The target is a BF1531-like N-terminal domain-containing protein from Bacteroidota.

Target sequence: MKVFSQLKKNLKQDFSALKTIKIALLGDTATQFLNQALRGTGYDRGYNLDIWEADFNQVEGQVFDPSSELYEFAPDVVVFFLSQS

Starting minibinder sequence: SPRFRKKLELAVEILMEMFDIKKPEDISGVVVYIEAISDDTADITFEFPNGNILTIRIEIDDDGNPYIDSVDYDDDDDDDDYDYKILVYELLR

In silico complex, binder last:
């Protein structure tokens, strides 16, 4: 895996020809680093990772409301980023 | 923290290997948990639509590099799990 600074350069590339995977990213901690690492690494692997991030600490509200933004986004994969602290 | 970020980098790589093994049309319904257990330990867990669960534990070594410490897999699904067992063996080697 490339160093994170190199992955951030990938975020400026043209993703339009790549295969899209929709990811919902939810967590009880900050998700910005994970979002950038996913999209940057995804570019190197030939993926356009279309990521929707829930607002901070909205896991239960998004998951248990069938009309929430999570369900409107209709992700292919749901990623929970959780701390044990 | 730099250790936290290094664990996430390996977790991201594992997730990308999963995308490479599964076709995009076959990954629908997969749920992933990335859990920060401690400064030196994280888990990435895959819940597959068939109910099988793969948990990969990531540790930080003495040099500050992430590595896979262990893999725990629900062993009831032999056919679809063959590619995941190959992934695990390659990552652990």
């Amino acid at each position: 895996m490339k160093v994170f600074s190199q992955l951030k350069k990938n975020l400026k590339q043209d993703f339009s020809a790549l295969k899209t995977i929709k990811i919902a990213l939810l967590g009880d901690t900050a998700t910005q680093f994970l979002n950038q690492a996913l999209r940057g690494t995804g570019y190197d692997r030939g993926y356009n990772l279309d990521i929707w991030e829930a607002d901070f600490n909205q896991v239960e509200g998004q998951v248990f409301d069938p009309s929430s933004e999570l369900y409107e986004f209709a992700p292919d994969v749901v990623v929970f980023f959780l701390s044990q602290s | 923290s730099p250790r936290f970020r290094k664990k996430l980098e390996l977790a991201v790589e594992i997730l990308m290997e999963m995308f490479d093994i599964k076709k995009p049309e076959d990954i629908s319904g997969v749920v992933v948990y990335i859990e920060a257990i401690s400064d030196d330990t994280a888990d990435i867990t895959f819940e597959f639509p068939n109910g099988n669960i793969l948990t990969i534990r990531i540790e930080i070594d003495d040099d500050g590099n992430p590595y896979i410490d262990s893999v725990d897999y629900d062993d009831d699904d032999d056919d679809d799990d063959y590619d995941y067992k190959i992934l695990v063996y390659e990552l652990l080697r």

All structures and effects on binding described here are computed predictions, not measurements.

## Trial 1: I34M

The binder mutation I34M is computed to be neutral against the starting design, which serves as the reference and remains so. Position 34 lies in the binder's first strand, where its backbone hydrogen bonds to target F80 and L82 and the isoleucine side chain rests against target L34, V79 and F81.

Methionine keeps the backbone bonds and the contacts with target L34 and V79 but lets go of F81, while binder L8 picks up a contact with target L34. A flexible hydrophobic side chain seems able to fill this space about as well as a branched one.

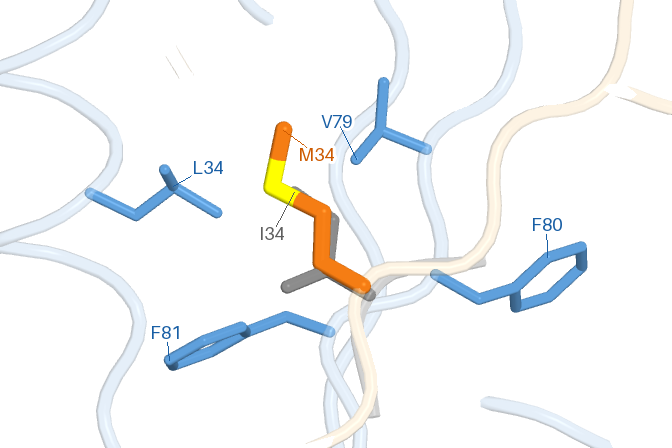
I34M beside target L34, V79, F80 and F81, with the old side chain in gray, the new one in orange and target residues in blue. These views use one predicted model apiece and draw its polar contacts as dashes; only those that persist from model to model count as bonds in the text.

## Trial 2: I27V

Shortening a binder loop residue with I27V has no appreciable computed effect, and the reference stays. Isoleucine touches target I21 and V77, whereas valine, one carbon smaller, reaches only V77. The contact from this loop to I21 therefore appears dispensable.

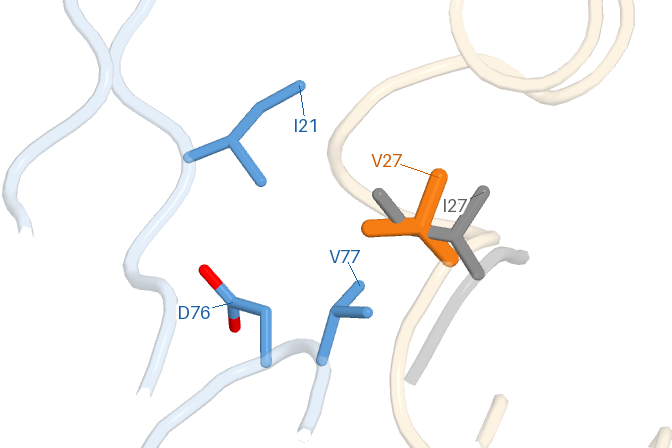
I27V with target I21, D76 and V77.

## Trial 3: E17Q

E17Q, in the binder's first helix, is computed to be neutral and is not kept. The glutamate forms a salt bridge with target R45. Glutamine has a similar shape but no charge, and it hardly meets the arginine. Binder E13 and D20 also pair with R45, which may explain why this salt bridge can be spared.

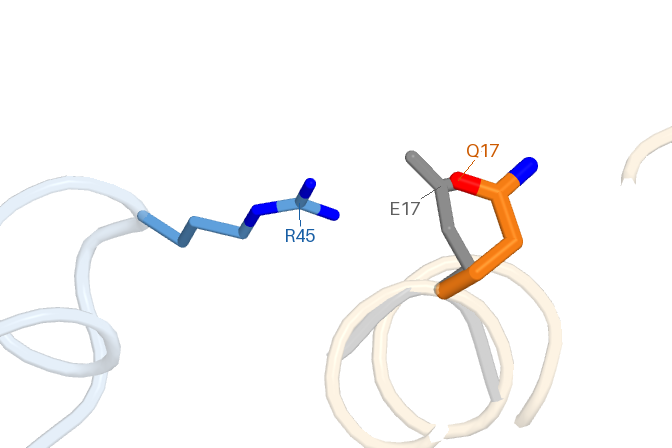
E17Q next to target R45.

## Trial 4: F19Y

F19Y is computed to be strongly unfavorable, so the reference keeps its phenylalanine. From the binder's first helix, F19 nestles among target I21, I23, Y47 and L49, and it also shares a hydrogen bond with Y47 that involves the backbone.

The tyrosine variant yields no reliable model of the complex, so its contacts cannot be described. One plausible explanation is that this largely hydrophobic pocket has neither room nor a hydrogen bonding partner for the added hydroxyl group.

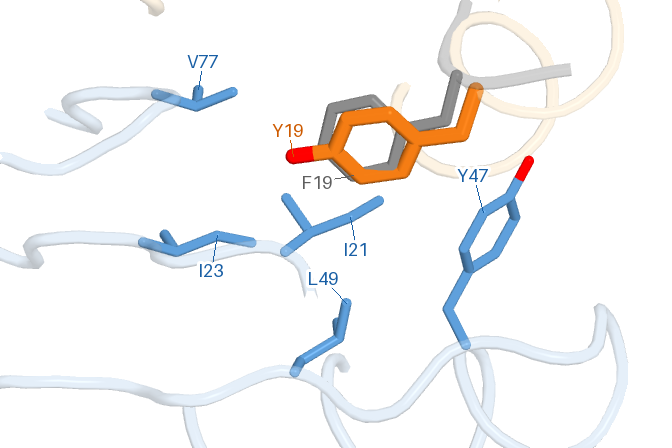
F19Y and target I21, I23, Y47, L49 and V77.

## Trial 5: E17W

Placing tryptophan in the binder's first helix, E17W, is computed to make little difference, and the reference is unchanged. The salt bridge to target R45 disappears, and the large ring only grazes that residue. With glutamine and tryptophan both tolerated, position 17 seems to lie at the margin of the interface, where neither charge nor size matters much.

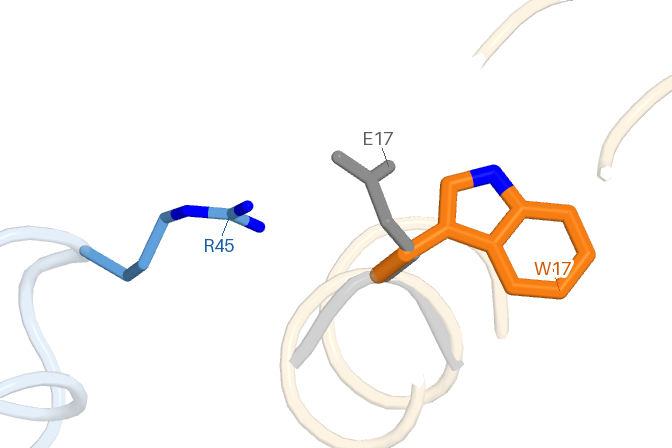
E17W next to target R45.

## Trial 6: F19W

The mutation F19W is computed to be strongly unfavorable and is discarded. Tryptophan still touches target I21 and I23 and now reaches V77, but it loses the packing that phenylalanine has with target Y47 and L49, along with the hydrogen bond to Y47. The neighboring binder residue D20 loses its hydrogen bonds to Y47 as well.

The larger ring apparently cannot settle where phenylalanine does. Taken with the tyrosine result, this suggests a closely fitted pocket in which being aromatic is not enough.

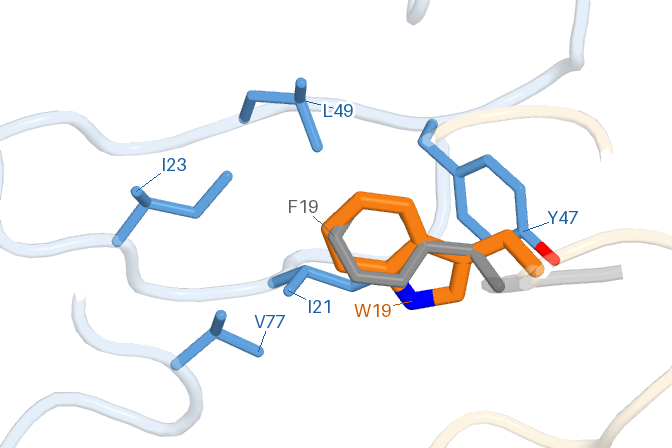
F19W among target I21, I23, Y47, L49 and V77.

## Trial 7: V31M

In the binder's first strand, V31M is computed to be neutral, leaving the reference in place. Valine lies against target F80, and the longer methionine touches both F80 and V78. Elsewhere, binder M16 loses contact with target L38, and binder F19 with target L49. The local gain may be offset by these losses, a reason to inspect the whole interface after any mutation.

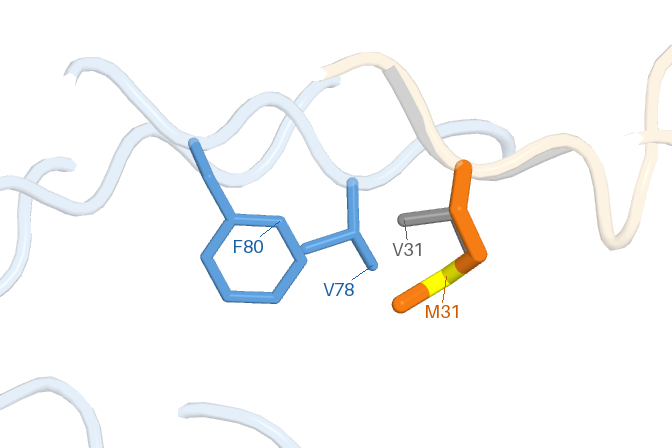
V31M with target V78 and F80.

## Trial 8: I34V

I34V is computed to be unfavorable, and the binder retains isoleucine. Valine preserves the backbone hydrogen bonds to target F80 and L82 and still touches F81, but it no longer reaches target L34 or V79. A new hydrogen bond from binder E13 to the backbone of target M1 evidently does not compensate.

Valine generally suits a strand well, so the likely problem is a gap in the hydrophobic packing, one that the longer methionine avoids. The same shortening is tolerated at loop position 27, showing that the predicted cost of removing a carbon depends on where it sits.

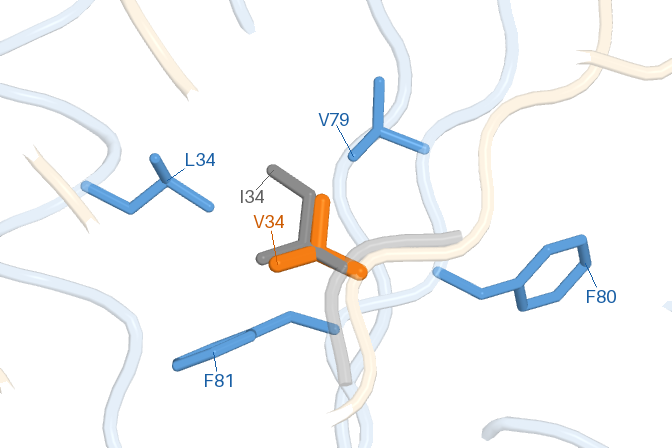
I34V beside target L34, V79, F80 and F81.

## Trial 9: A36L

Further along the binder's first strand, A36L is computed to be favorable, and this variant becomes the reference. Alanine contributes through its backbone, which hydrogen bonds to target L82 and Q84. Leucine keeps those bonds and adds side-chain packing against target F81. Binder F4 also gains a contact with target F33.

The benefit probably comes from covering more of the F81 ring, which binder F4, L8 and I34 already touch. A small residue that is held in place by backbone bonds, next to a hydrophobic surface, can be a productive place to add bulk.

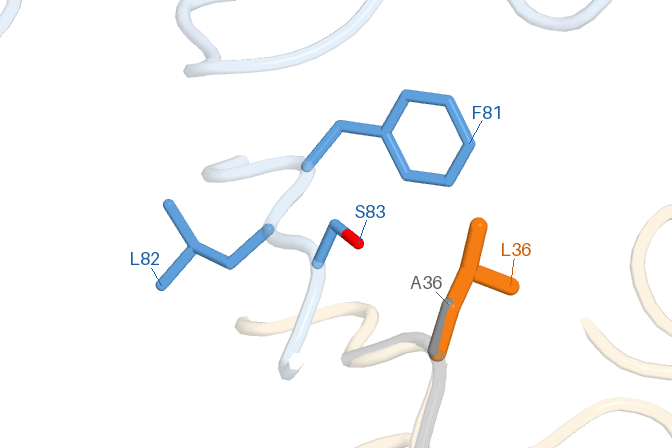
A36L with target F81, L82 and S83.

## Trial 10: Y33F

Against the new reference, the binder mutation Y33F is computed to be neutral and is not adopted. Tyrosine and phenylalanine at this strand position both lie against target F80, so the ring appears to supply the contact and the hydroxyl little. The same chemical difference matters greatly at binder position 19, where the ring is presumably more enclosed.

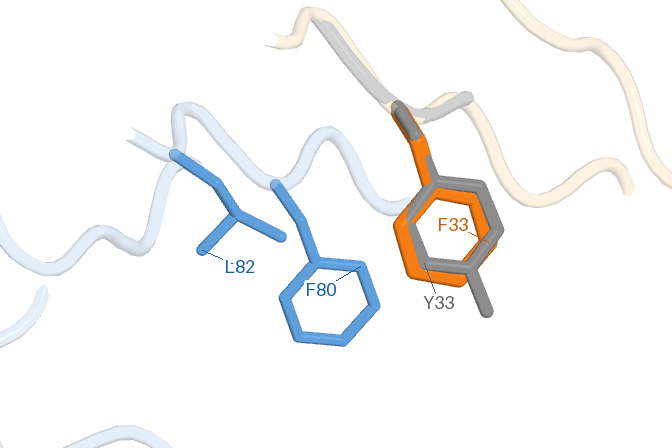
Y33F near target F80 and L82.

## Trial 11: G29H

G29H leaves computed binding essentially unchanged, and glycine stays in the reference. This residue sits in the binder loop leading into the first strand and makes a backbone-to-backbone hydrogen bond with target D76. Histidine maintains the bond and adds no new contact, consistent with an interaction that does not depend on the side chain.

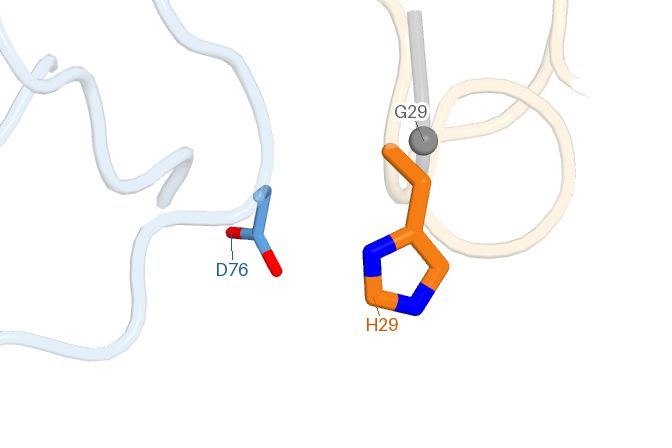
G29H next to target D76.

## Trial 12: E9L

E9L, in the binder's first helix, is computed to be favorable and joins A36L in the reference. Before the mutation, the glutamate only brushes target M1, K2, V3, F4 and F33, without forming a salt bridge. Leucine settles against target M1 and F33. Alongside this, binder R5 gains a contact with target F4, and binder M16 loses one with target G42.

A charged group is a poor match for methionine and phenylalanine side chains. Replacing it with leucine likely extends the hydrophobic face of the helix onto a patch that was only loosely covered.

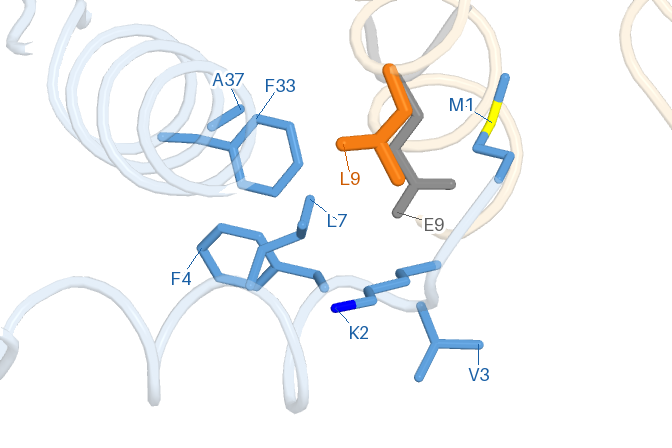
E9L with target M1, K2, V3, F4, L7, F33 and A37.

## Trial 13: E13Q

The computed effect of E13Q is neutral, so the reference does not change. One helical turn beyond position 9, binder E13 touches target M1 and forms a salt bridge with target R45. Glutamine keeps the M1 contact and hydrogen bonds to R45 instead. A negative charge does not seem necessary here, perhaps because binder E17 and D20 remain available to the arginine.

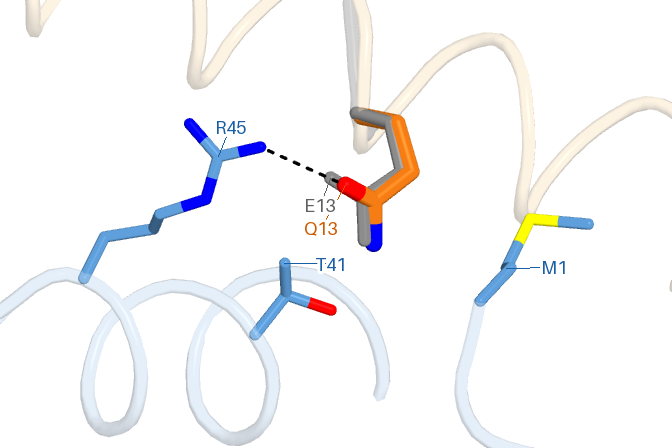
E13Q with target M1, T41 and R45.

## Trial 14: R5H

Near the beginning of the binder's first helix, R5H is computed to be neutral and is not carried forward. Arginine lies against target F4 and F33, while the shorter histidine retains only F33. The contact with target F4, which appeared with E9L, thus seems unlikely to be the main source of that mutation's predicted benefit.

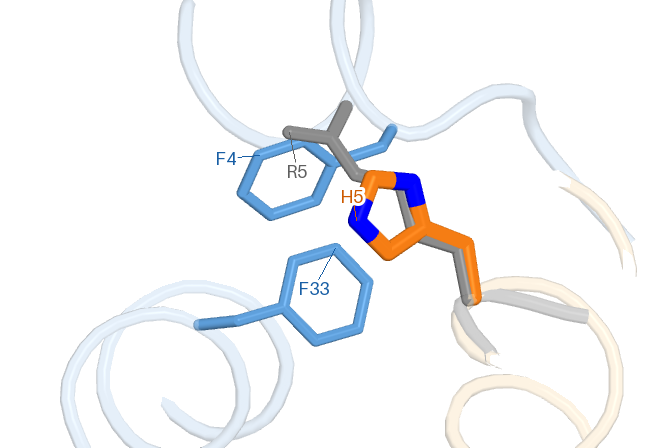
R5H beside target F4 and F33.

## Trial 15: L36I

L36I is computed to be on a par with the reference, which keeps leucine. In the binder's strand, isoleucine makes the same backbone bonds to target L82 and Q84 and likewise rests on F81, although binder F4 loses its contact with target F33.

This supports the inference that the advantage over alanine comes from a hydrophobic side chain reaching F81. The exact branching, and the accompanying contact made by binder F4, appear to matter less.

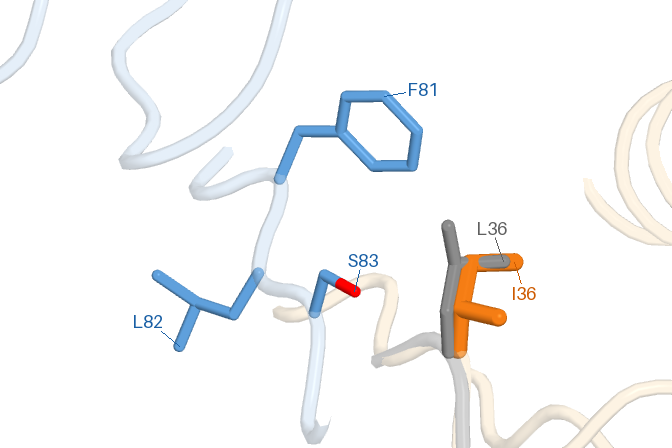
L36I with target F81, L82 and S83.

## Trial 16: E13S

Trimming the binder's helix residue to serine, E13S, is also computed to be neutral, and glutamate is retained. Serine is too short to do more than skim target M1 and R45, so both the packing and the salt bridge are lost. This goes further than the glutamine result: even a hydrogen bond from position 13 to R45 appears optional.

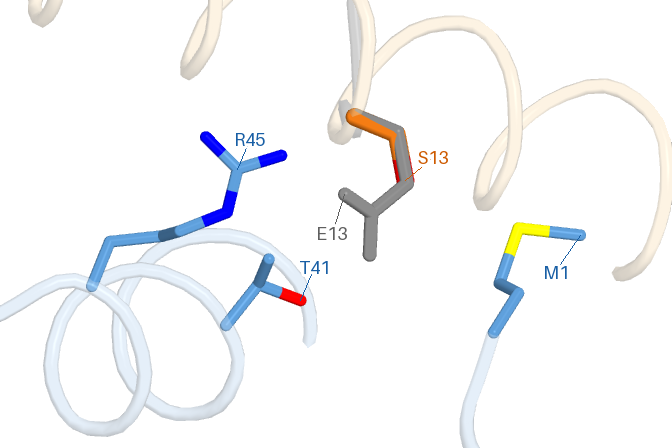
E13S with target M1, T41 and R45.

## Trial 17: I34L

The binder mutation I34L is computed to be neutral, and the reference holds. Leucine keeps the strand's backbone bonds to target F80 and L82 and touches target L34 and F81, giving up V79.

Isoleucine, methionine and leucine all reach target L34, whereas valine, the only unfavorable replacement tried here, does not. Sufficient hydrophobic bulk to span the distance to that helix residue may be what counts, with either V79 or F81 individually expendable.

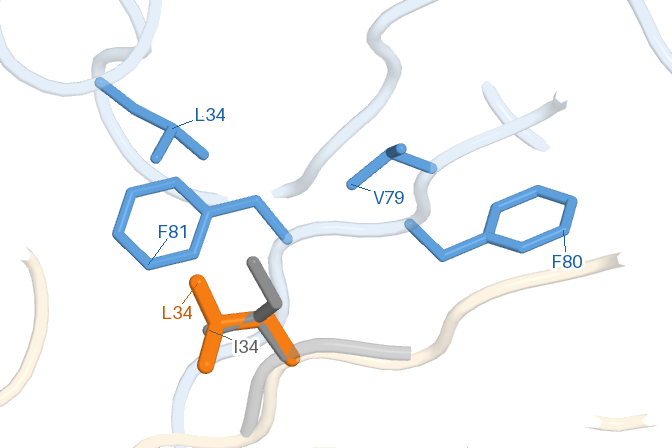
Binder I34L beside target L34, V79, F80 and F81.

## Trial 18: E35N

E35N is computed to have no clear effect and is not kept. In the binder's first strand, glutamate leans on target L82, probably through the nonpolar part of its side chain. The shorter asparagine makes only glancing contact, suggesting that neither this packing nor the charge contributes much.

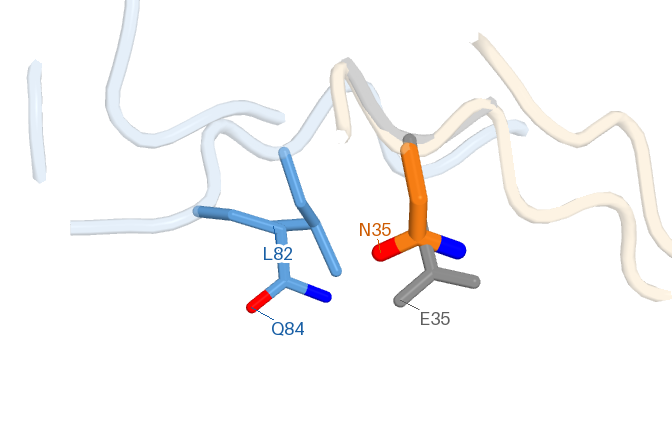
E35N near target L82 and Q84.

## What the predictions favor

The best design overall carries E9L and A36L. Together they are computed to be strongly favorable relative to the starting design, and the interface is modelled with confidence.

Final minibinder sequence: SPRFRKKLLLAVEILMEMFDIKKPEDISGVVVYIELISDDTADITFEFPNGNILTIRIEIDDDGNPYIDSVDYDDDDDDDDYDYKILVYELLR

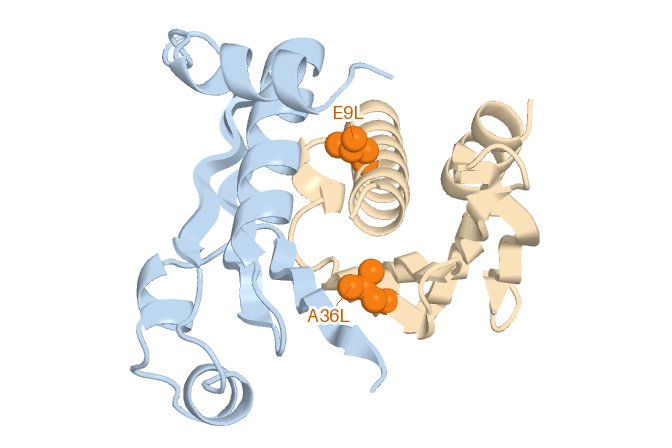
The final complex, with the target in pale blue, the binder in pale orange and the side chains changed by E9L and A36L as orange spheres.

The predictions favor a binder that pairs a strand with the target's strand and lays a hydrophobic helix face alongside it. Backbone hydrogen bonds from binder positions 29, 30, 32, 34 and 36 follow the target from D76 to Q84. Along this stretch, position 34 does best with isoleucine, leucine or methionine, each able to reach target L34, and position 36 with leucine or isoleucine against target F81.

On the helix, the predictions favor leucine over glutamate at position 9, facing target M1 and F33, and phenylalanine at position 19, in the pocket formed by target I21, I23, Y47 and L49. Binder F4, L8, V12 and M16 complete the hydrophobic face, and D20 bonds to target R45 and Y47, but these residues were not mutated, so their preferences are untested.

Binder positions 5, 13, 17, 27, 29, 31, 33 and 35 tolerate the replacements tried without a predicted gain, and the salt bridges from positions 13 and 17 to target R45 can each be given up singly. What the predictions advise against is tyrosine or tryptophan at position 19, shrinking position 34 to valine, and leaving the target's hydrophobic surface poorly covered with glutamate at position 9 or alanine at position 36.